Designing a minibinder against a C40 family peptidase

This site on a betaproteobacterial C40 family peptidase mixes small and branched nonpolar side chains with charged groups and exposed backbone. A binder has to cover the greasy parts while offering partners to any polar groups it cuts off from water. The starting binder is a 66-residue miniprotein with three helices.

Target sequence: MAGRAPAVPATRPPLDLDPAGREASVAQAMLLVNTPYRYGGNTPQGGFDCSGLVYYVFSQVAEGAARRLPRSTAQWAAATVPVQEAALQRGDLVFFNTTGAAFSHMGIYVGGGQFVHAPSTGGTVRKEAVAGRYFGPRYQGGRRVFAA

Starting binder: MTPEERVIAALRALKERFQRAARGASPRERRRLRIAMLAAALVLIESLPDEEEQERAAAELRRLMA

The predicted pose of the binder on its target:
Amino acid sequence: MAGRAPAVPATRPPLDLDPAGREASVAQAMLLVNTPYRYGGNTPQGGFDCSGLVYYVFSQVAEGAARRLPRSTAQWAAATVPVQEAALQRGDLVFFNTTGAAFSHMGIYVGGGQFVHAPSTGGTVRKEAVAGRYFGPRYQGGRRVFAA
Amino acid sequence: MTPEERVIAALRALKERFQRAARGASPRERRRLRIAMLAAALVLIESLPDEEEQERAAAELRRLMA
């Protein structure tokens, strides 16, 4: 309904991945810098879209929980808990409105105000500033994947 | 050696240790070893004070893991 904001469903328990994987997820994201963007992609060989990159990174560190990993940007938002921007930690997710639709783009926060993402057709996986000129005004929130 | 050269040498040694330890390991244990190796690699890379040095070390890790 246009009069109701798209609700992130809260009926399933959020992901709570083993925090031992937090730094490995950041390292994995950094390893994938320069991989081509591919719509629908979720492998290094085939390229990545924004949520496909996130799916792949966490599939590499999510023992046991890998089958619960979301694929779409909206599904990732639904499966995670919100985090205030000031409380972002490495391995958290960051979400943006890039198309006019809520939660239309995402990446992995790597510390220092920066995130790694697969941007769009013609681009490659890269690190950018959350508060940068393009992404800052489009920021929609951070979300946490790892258990405390 | 420079700090950057020391880190790159350490990344190569870390990769070799991972490969040796992972021989004959179950898929579960191999994943666990890979997670630990990547976390240690990130500590090494981030020990470098200059962002350009960190970028070069990260590129070497990408090459090693390819």
């Amino acid at each position: 309904m246009a009069g109701r904001a798209p609700a992130v469903p809260a009926t399933r328990p959020p992901l709570d991945l083993d925090p031992a994987g937090r730094e490995a997820s950041v390292a994995q994201a950094m390893l994938l810098v320069n991989t081509p963007y591919r719509y629908g992609g979720n492998t290094p060989q085939g390229g990545f879209d924004c949520s496909g990159l996130v799916y792949y990174v966490f599939s590499q560190v999510a023992e046991g929980a890998a089958r619960r990993l979301p694929r779409s940007t909206a599904q990732w938002a639904a499966a995670t808990v919100p985090v205030q921007e000031a409380a972002l930690q490495r391995g958290d997710l960051v979400f943006f409105n890039t198309t006019g639709a809520a939660f239309s783009h995402m990446g992995i926060y790597v510390g220092g105000g920066q995130f790694v993402h697969a941007p769009s057709t013609g681009g490659t996986v890269r690190k950018e500033a959350v508060a940068g000129r393009y992404f800052g005004p489009r920021y929609q929130g951070g979300r946490r994947v790892f258990a405390a | 050696m420079t700090p950057e050269e020391r880190v790159i040498a350490a990344l190569r040694a870390l990769k070799e240790r991972f490969q040796r330890a992972a021989r004959g390991a179950s898929p579960r244990e191999r994943r666990r070893l890979r997670i630990a190796m990547l976390a240690a690699a990130l500590v090494l890379i981030e020990s470098l004070p200059d962002e350009e040095e960190q970028e070069r070390a990260a590129a070497e890790l990408r090459r090693l893991m390819a």

Structures and binding changes alike come from a model's prediction of each variant's interface, not from measurement. Each design mutates the template, meaning the best binder so far. Residues belong to the binder unless marked as the target's.

Initially, helix 2 lays Ile35, Leu38 and Leu42 along the target helix bearing Ala24 and Ala27. On helix 3, Leu61, Arg62 and Met65 gather around target Leu31.

1. Ala39Asn+Glu46Asn is computed to be strongly unfavorable. In the template's helix 2, Ala39 grazes target Glu23 and Ala24, while Glu46 forms a salt bridge with target Arg90 despite the nearby negative charge of target Glu23. The variant cannot be placed reliably. Neutral asparagine cannot keep that bridge and may crowd position 39, so either mutation could be responsible.

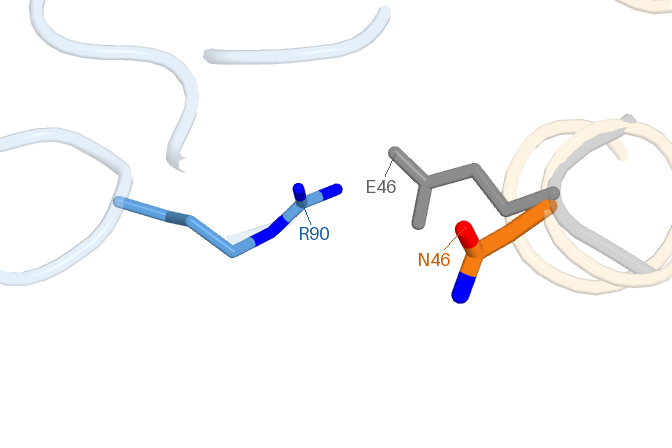
Glu46Asn, overlaid on the template's pose near target Arg90, with the old side chain gray, the new one orange and the target blue. Each close-up shows one of several predicted models, with close polar atoms joined by dashes; the discussion ignores those that don't recur across predictions.

2. With Glu51Asp+Glu55Lys, predicted affinity falls. Neither helix 3 position holds a steady target contact before or after, but Arg62 loses its hydrogen bond to the backbone of target Met30. The effect may be indirect, perhaps through the helix's altered charge.

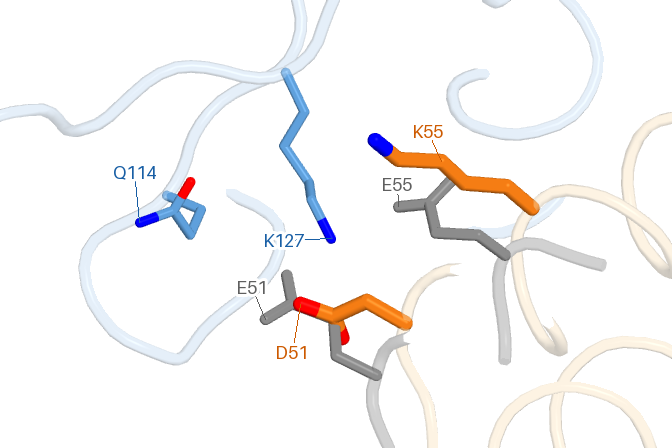
Glu51Asp+Glu55Lys with target Gln114 and Lys127.

3. Arg28Tyr+Arg62Trp+Met65Phe is heavily disfavored by the calculation, and no dependable pose emerges. In the template, Arg28 on helix 2 skims target Glu63, Arg62 and Met65 rest on target Leu31, and Arg62 also hydrogen-bonds to target backbone. Rigid aromatic rings may fit poorly where flexible chains lay.

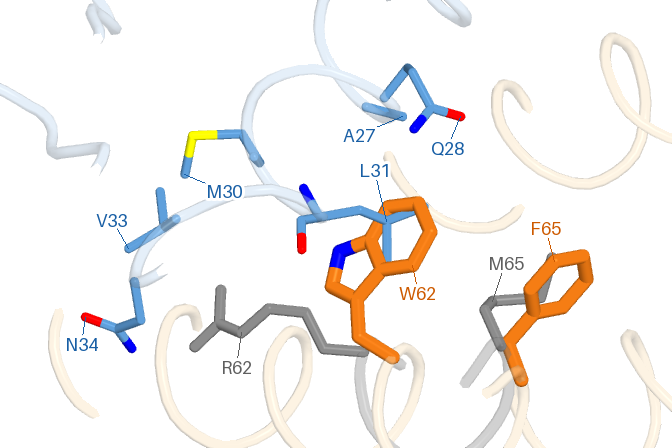
Arg62Trp+Met65Phe, overlaid on the template's pose around target Met30, Leu31 and Val33.

4. Ala40Arg leaves predicted affinity about level. Neither side chain engages the target from this helix 2 position, which probably explains the tolerance. Arg31 loses its hydrogen bond to the backbone of target Ser59 at no evident cost, and the template stays.

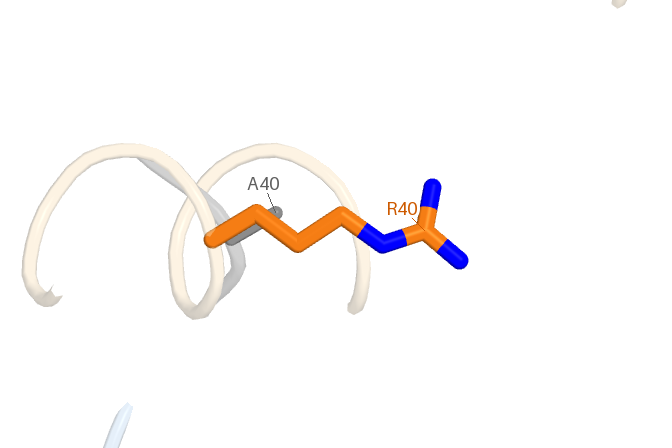
Ala40Arg, with no target residue near enough to draw.

5. For Arg34Ala+Leu38Gln+Glu51Ser, predicted affinity falls sharply, and the binder's placement becomes uncertain. On the template's helix 2, Arg34 hydrogen-bonds to target Gln28 and Leu38 covers target Ala24; Glu51 has no steady partner. Removing a donor and setting an amide against nonpolar surface are both plausible costs.

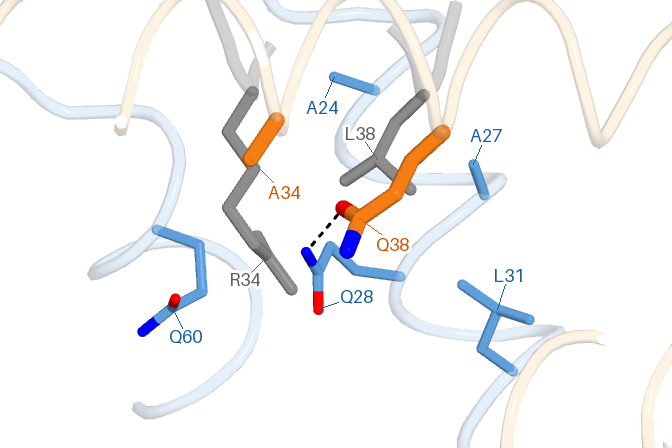
Arg34Ala+Leu38Gln with target Ala24, Gln28 and Gln60.

6. Glu29Arg+Leu61Val is favored by the calculation and becomes the template. Position 29 stays off the interface, and the shorter Val61 still meets target Leu31. Arg32 gains a salt bridge to target Glu63, while Arg62 loses its backbone hydrogen bond and Met65 leaves target Leu31. The binder may settle differently, but neither mutation can take sole credit.

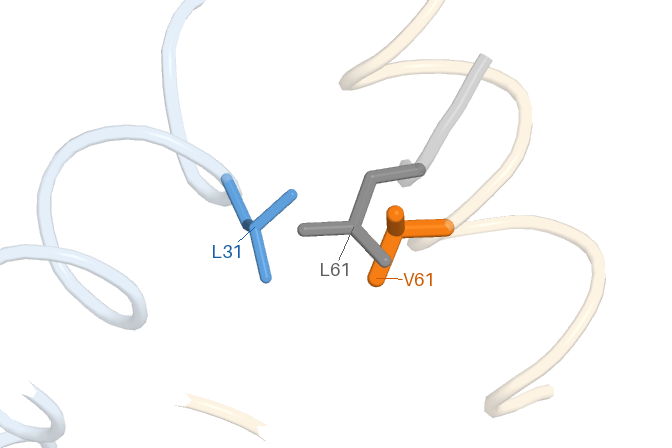
Leu61Val beside target Leu31.

7. Ala22Thr+Ala25Val+Val61Leu is computed to be unfavorable. Positions 22, in helix 1, and 25, in the following loop, make no steady target contact. Leu61 keeps the contact with target Leu31, joined by Leu38 and Met65, and Arg62 regains its bond to target Met30. These added contacts do not explain the decline.

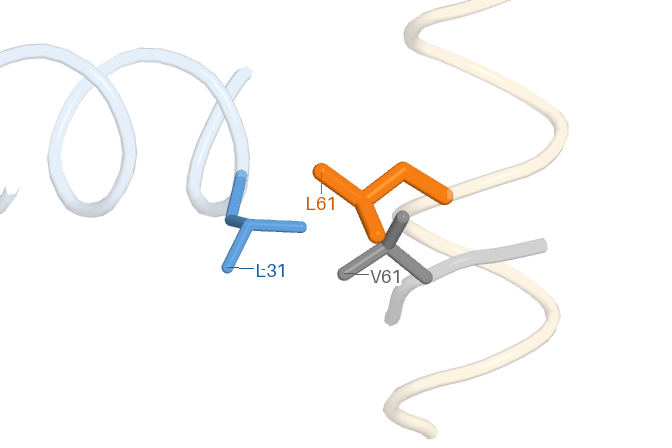
Val61Leu beside target Leu31.

8. Arg31Val+Ala40Arg+Leu42Val, all in helix 2, is disfavored by the calculation. Leu42 spans target Glu23, Val26 and Ala27, whereas Val42 reaches only the alanine. Val31 settles against target Val61 and Glu63, replacing arginine's glancing contacts, and Arg40 remains unengaged. Lost coverage at 42 may outweigh the gains, which include a bond from Arg34 to the backbone of target Gln60.

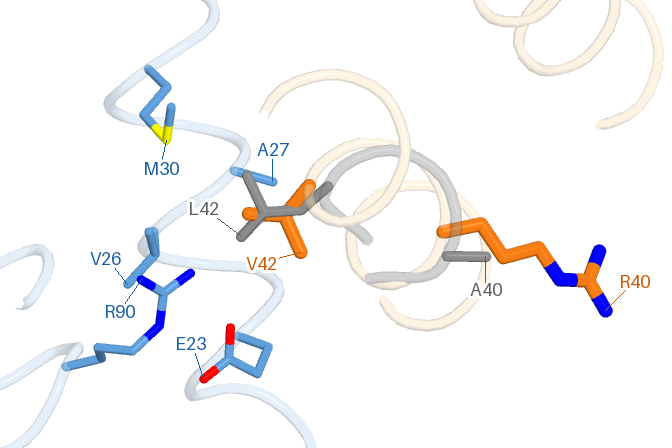
Ala40Arg+Leu42Val with target Glu23, Val26 and Ala27.

9. With Arg31Val+Leu38Tyr, predicted affinity falls steeply, leaving no trustworthy pose. The template's Arg31 only brushes the target, but Leu38 fits against target Ala24 and Gln28. A bulky ring with a polar tip may not suit that space, although Val31 could share the blame.

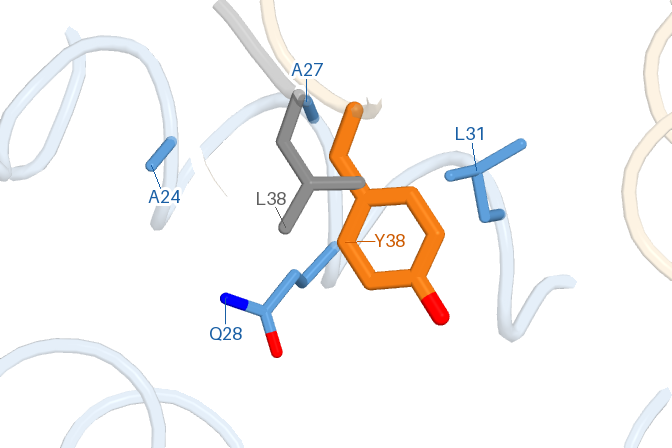
Leu38Tyr among target Ala24, Ala27, Gln28 and Leu31.

10. Arg34Ser+Ala58Met+Arg62Tyr is computed to be very unfavorable, and the complex cannot be modelled with confidence. Serine is probably too short to keep Arg34's hydrogen bonds to target Gln28 and Gln60. On helix 3, Ala58 and Arg62 lightly touch target Leu31, where methionine or a stiff ring might cause crowding.

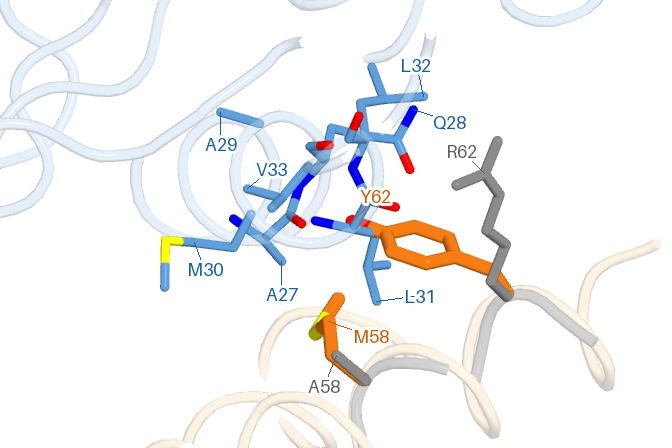
Ala58Met+Arg62Tyr, overlaid on the template's pose near target Leu31, Leu32 and Val33.

11. With Arg31His, predicted affinity rises greatly, and this design becomes the template. Arginine merely grazes target Gln60 and Glu63. Histidine hydrogen-bonds to the backbone of target Val61 and Ala62 and nestles against target Val61 and Glu63. Its compact polar ring seems suited to this spot, where a target helix ends and can leave backbone groups without partners.

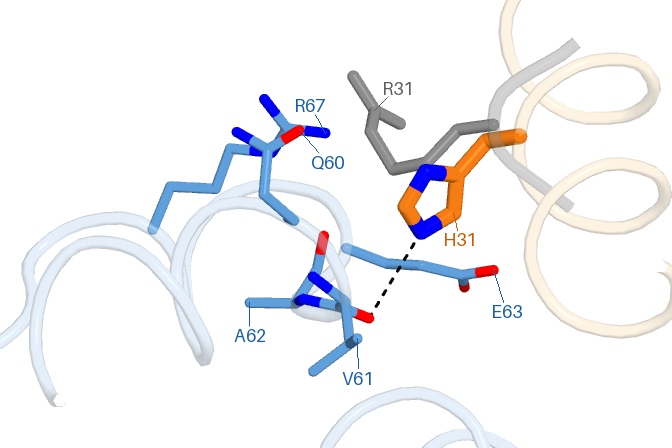
Arg31His with target Gln60, Val61, Ala62 and Glu63.

12. Arg17Glu is computed to be roughly neutral and is not kept. This helix 1 position has no steady target contact with either charge. Arg34's hydrogen bond to target Gln28 disappears, suggesting that this bond alone is dispensable.

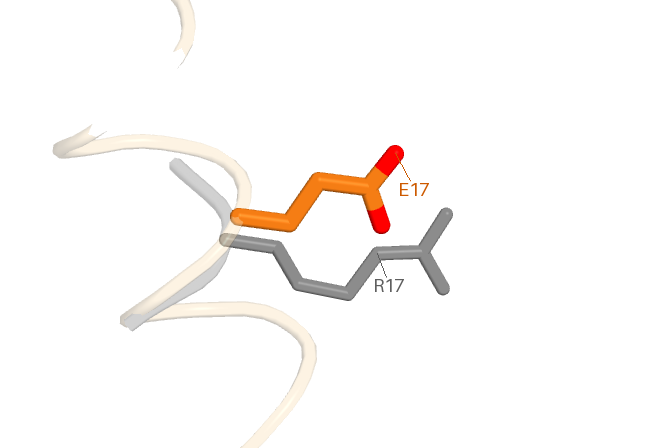
Arg17Glu, with no target residue within drawing range.

13. His31Trp is disfavored by the calculation. Tryptophan keeps the backbone bond to target Val61 and touches target Asp18, Ala62 and Glu63, but gives up the bond to target Ala62 and the packing against target Val61. Elsewhere, Arg34 loses target Gln28 and Arg62 loses target Leu31. The larger ring appears to trade a close fit for reach.

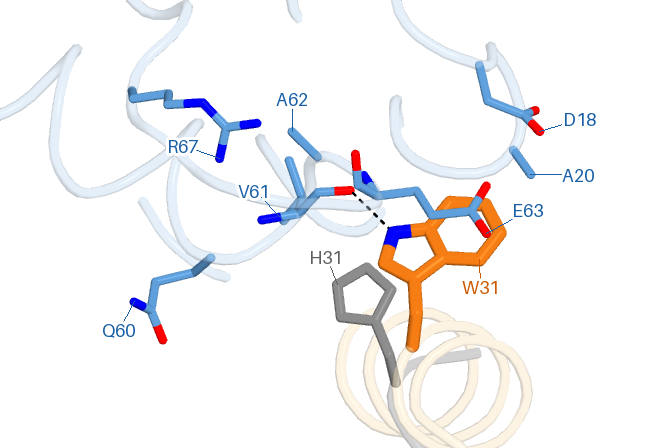
His31Trp with target Asp18, Val61, Ala62 and Glu63.

14. For Leu38Phe+Glu51Arg, predicted affinity falls. Phe38 retains target Ala24 but exchanges target Gln28 for Leu31, and Arg34's bond to that glutamine goes too. In this template Glu51 forms a salt bridge with target Lys127, which positive arginine cannot keep. The ring, the reversed charge or both may be at fault.

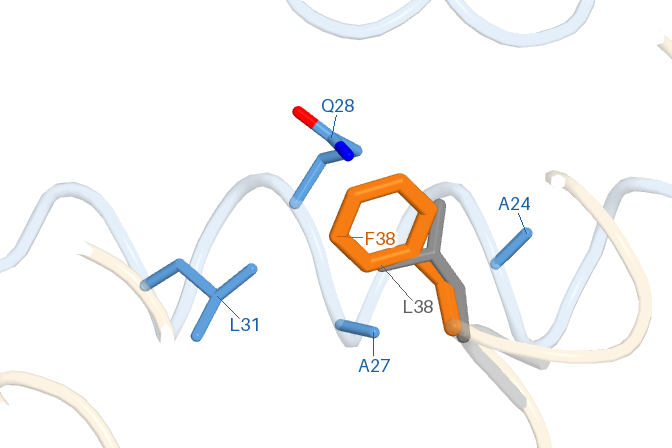
Leu38Phe with target Ala24, Gln28 and Leu31.

15. Glu51Asp leaves predicted affinity essentially unchanged, so the template stands. The shorter acid still pairs with target Lys127, suggesting that length matters little to this bridge. On the same helix, Glu55 now meets target Val33 and Ala58 meets target Leu31, without clear benefit.

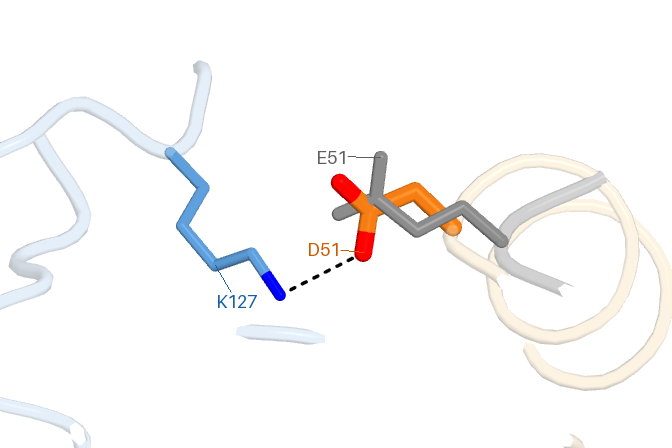
Glu51Asp beside target Lys127.

16. Ala25Val+Glu51Asp+Val61Leu is computed to be favorable and is carried forward. Val25 stays off the target, Asp51 keeps the bridge to target Lys127, and Leu61 stays on target Leu31. Leu38 trades target Gln28 for Ala27, while Glu55 and Ala58 gain the contacts seen in design 15. Fuller nonpolar packing may help, but context seems to matter: Glu51Asp alone is neutral, and the other two mutations also occur in the disfavored design 7.

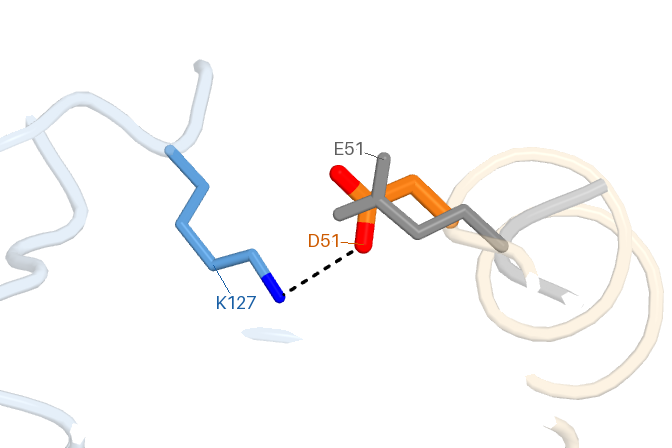
Glu51Asp with target Lys127.

Design 16 is the best overall, with a confidently modelled interface and predicted binding far better than at the start. Its net mutations are Ala25Val+Glu29Arg+Arg31His+Glu51Asp, since position 61 has returned to leucine.

Final binder: MTPEERVIAALRALKERFQRAARGVSPRRRHRLRIAMLAAALVLIESLPDDEEQERAAAELRRLMA

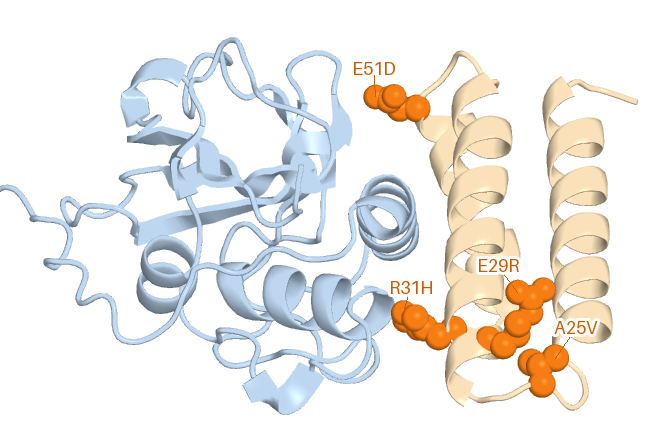
The final complex, with the target pale blue, the binder pale orange and side chains that differ from the start as orange spheres.

The predictions favor an aliphatic center with polar partners around it. Ile35, Leu38 and Leu42 cover the surface around target Ala24 and Ala27, while Ala58, Arg62 and leucine or valine at 61 surround target Leu31. The clearest single preference is histidine at 31, whose small ring hydrogen-bonds to target backbone and is favored over arginine and tryptophan. Around the rim, the favored design has acids at 46 and 51 facing target Arg90 and Lys127, Arg28 paired with target Glu63, and long hydrogen-bond donors at 34 and 62.

The calculations disfavor designs with aromatic or polar residues at 38, aromatics at 62, shortened side chains at 34 or 42, or no negative charge at 46 or 51. Each of these appears only alongside other mutations, so its individual cost remains an inference.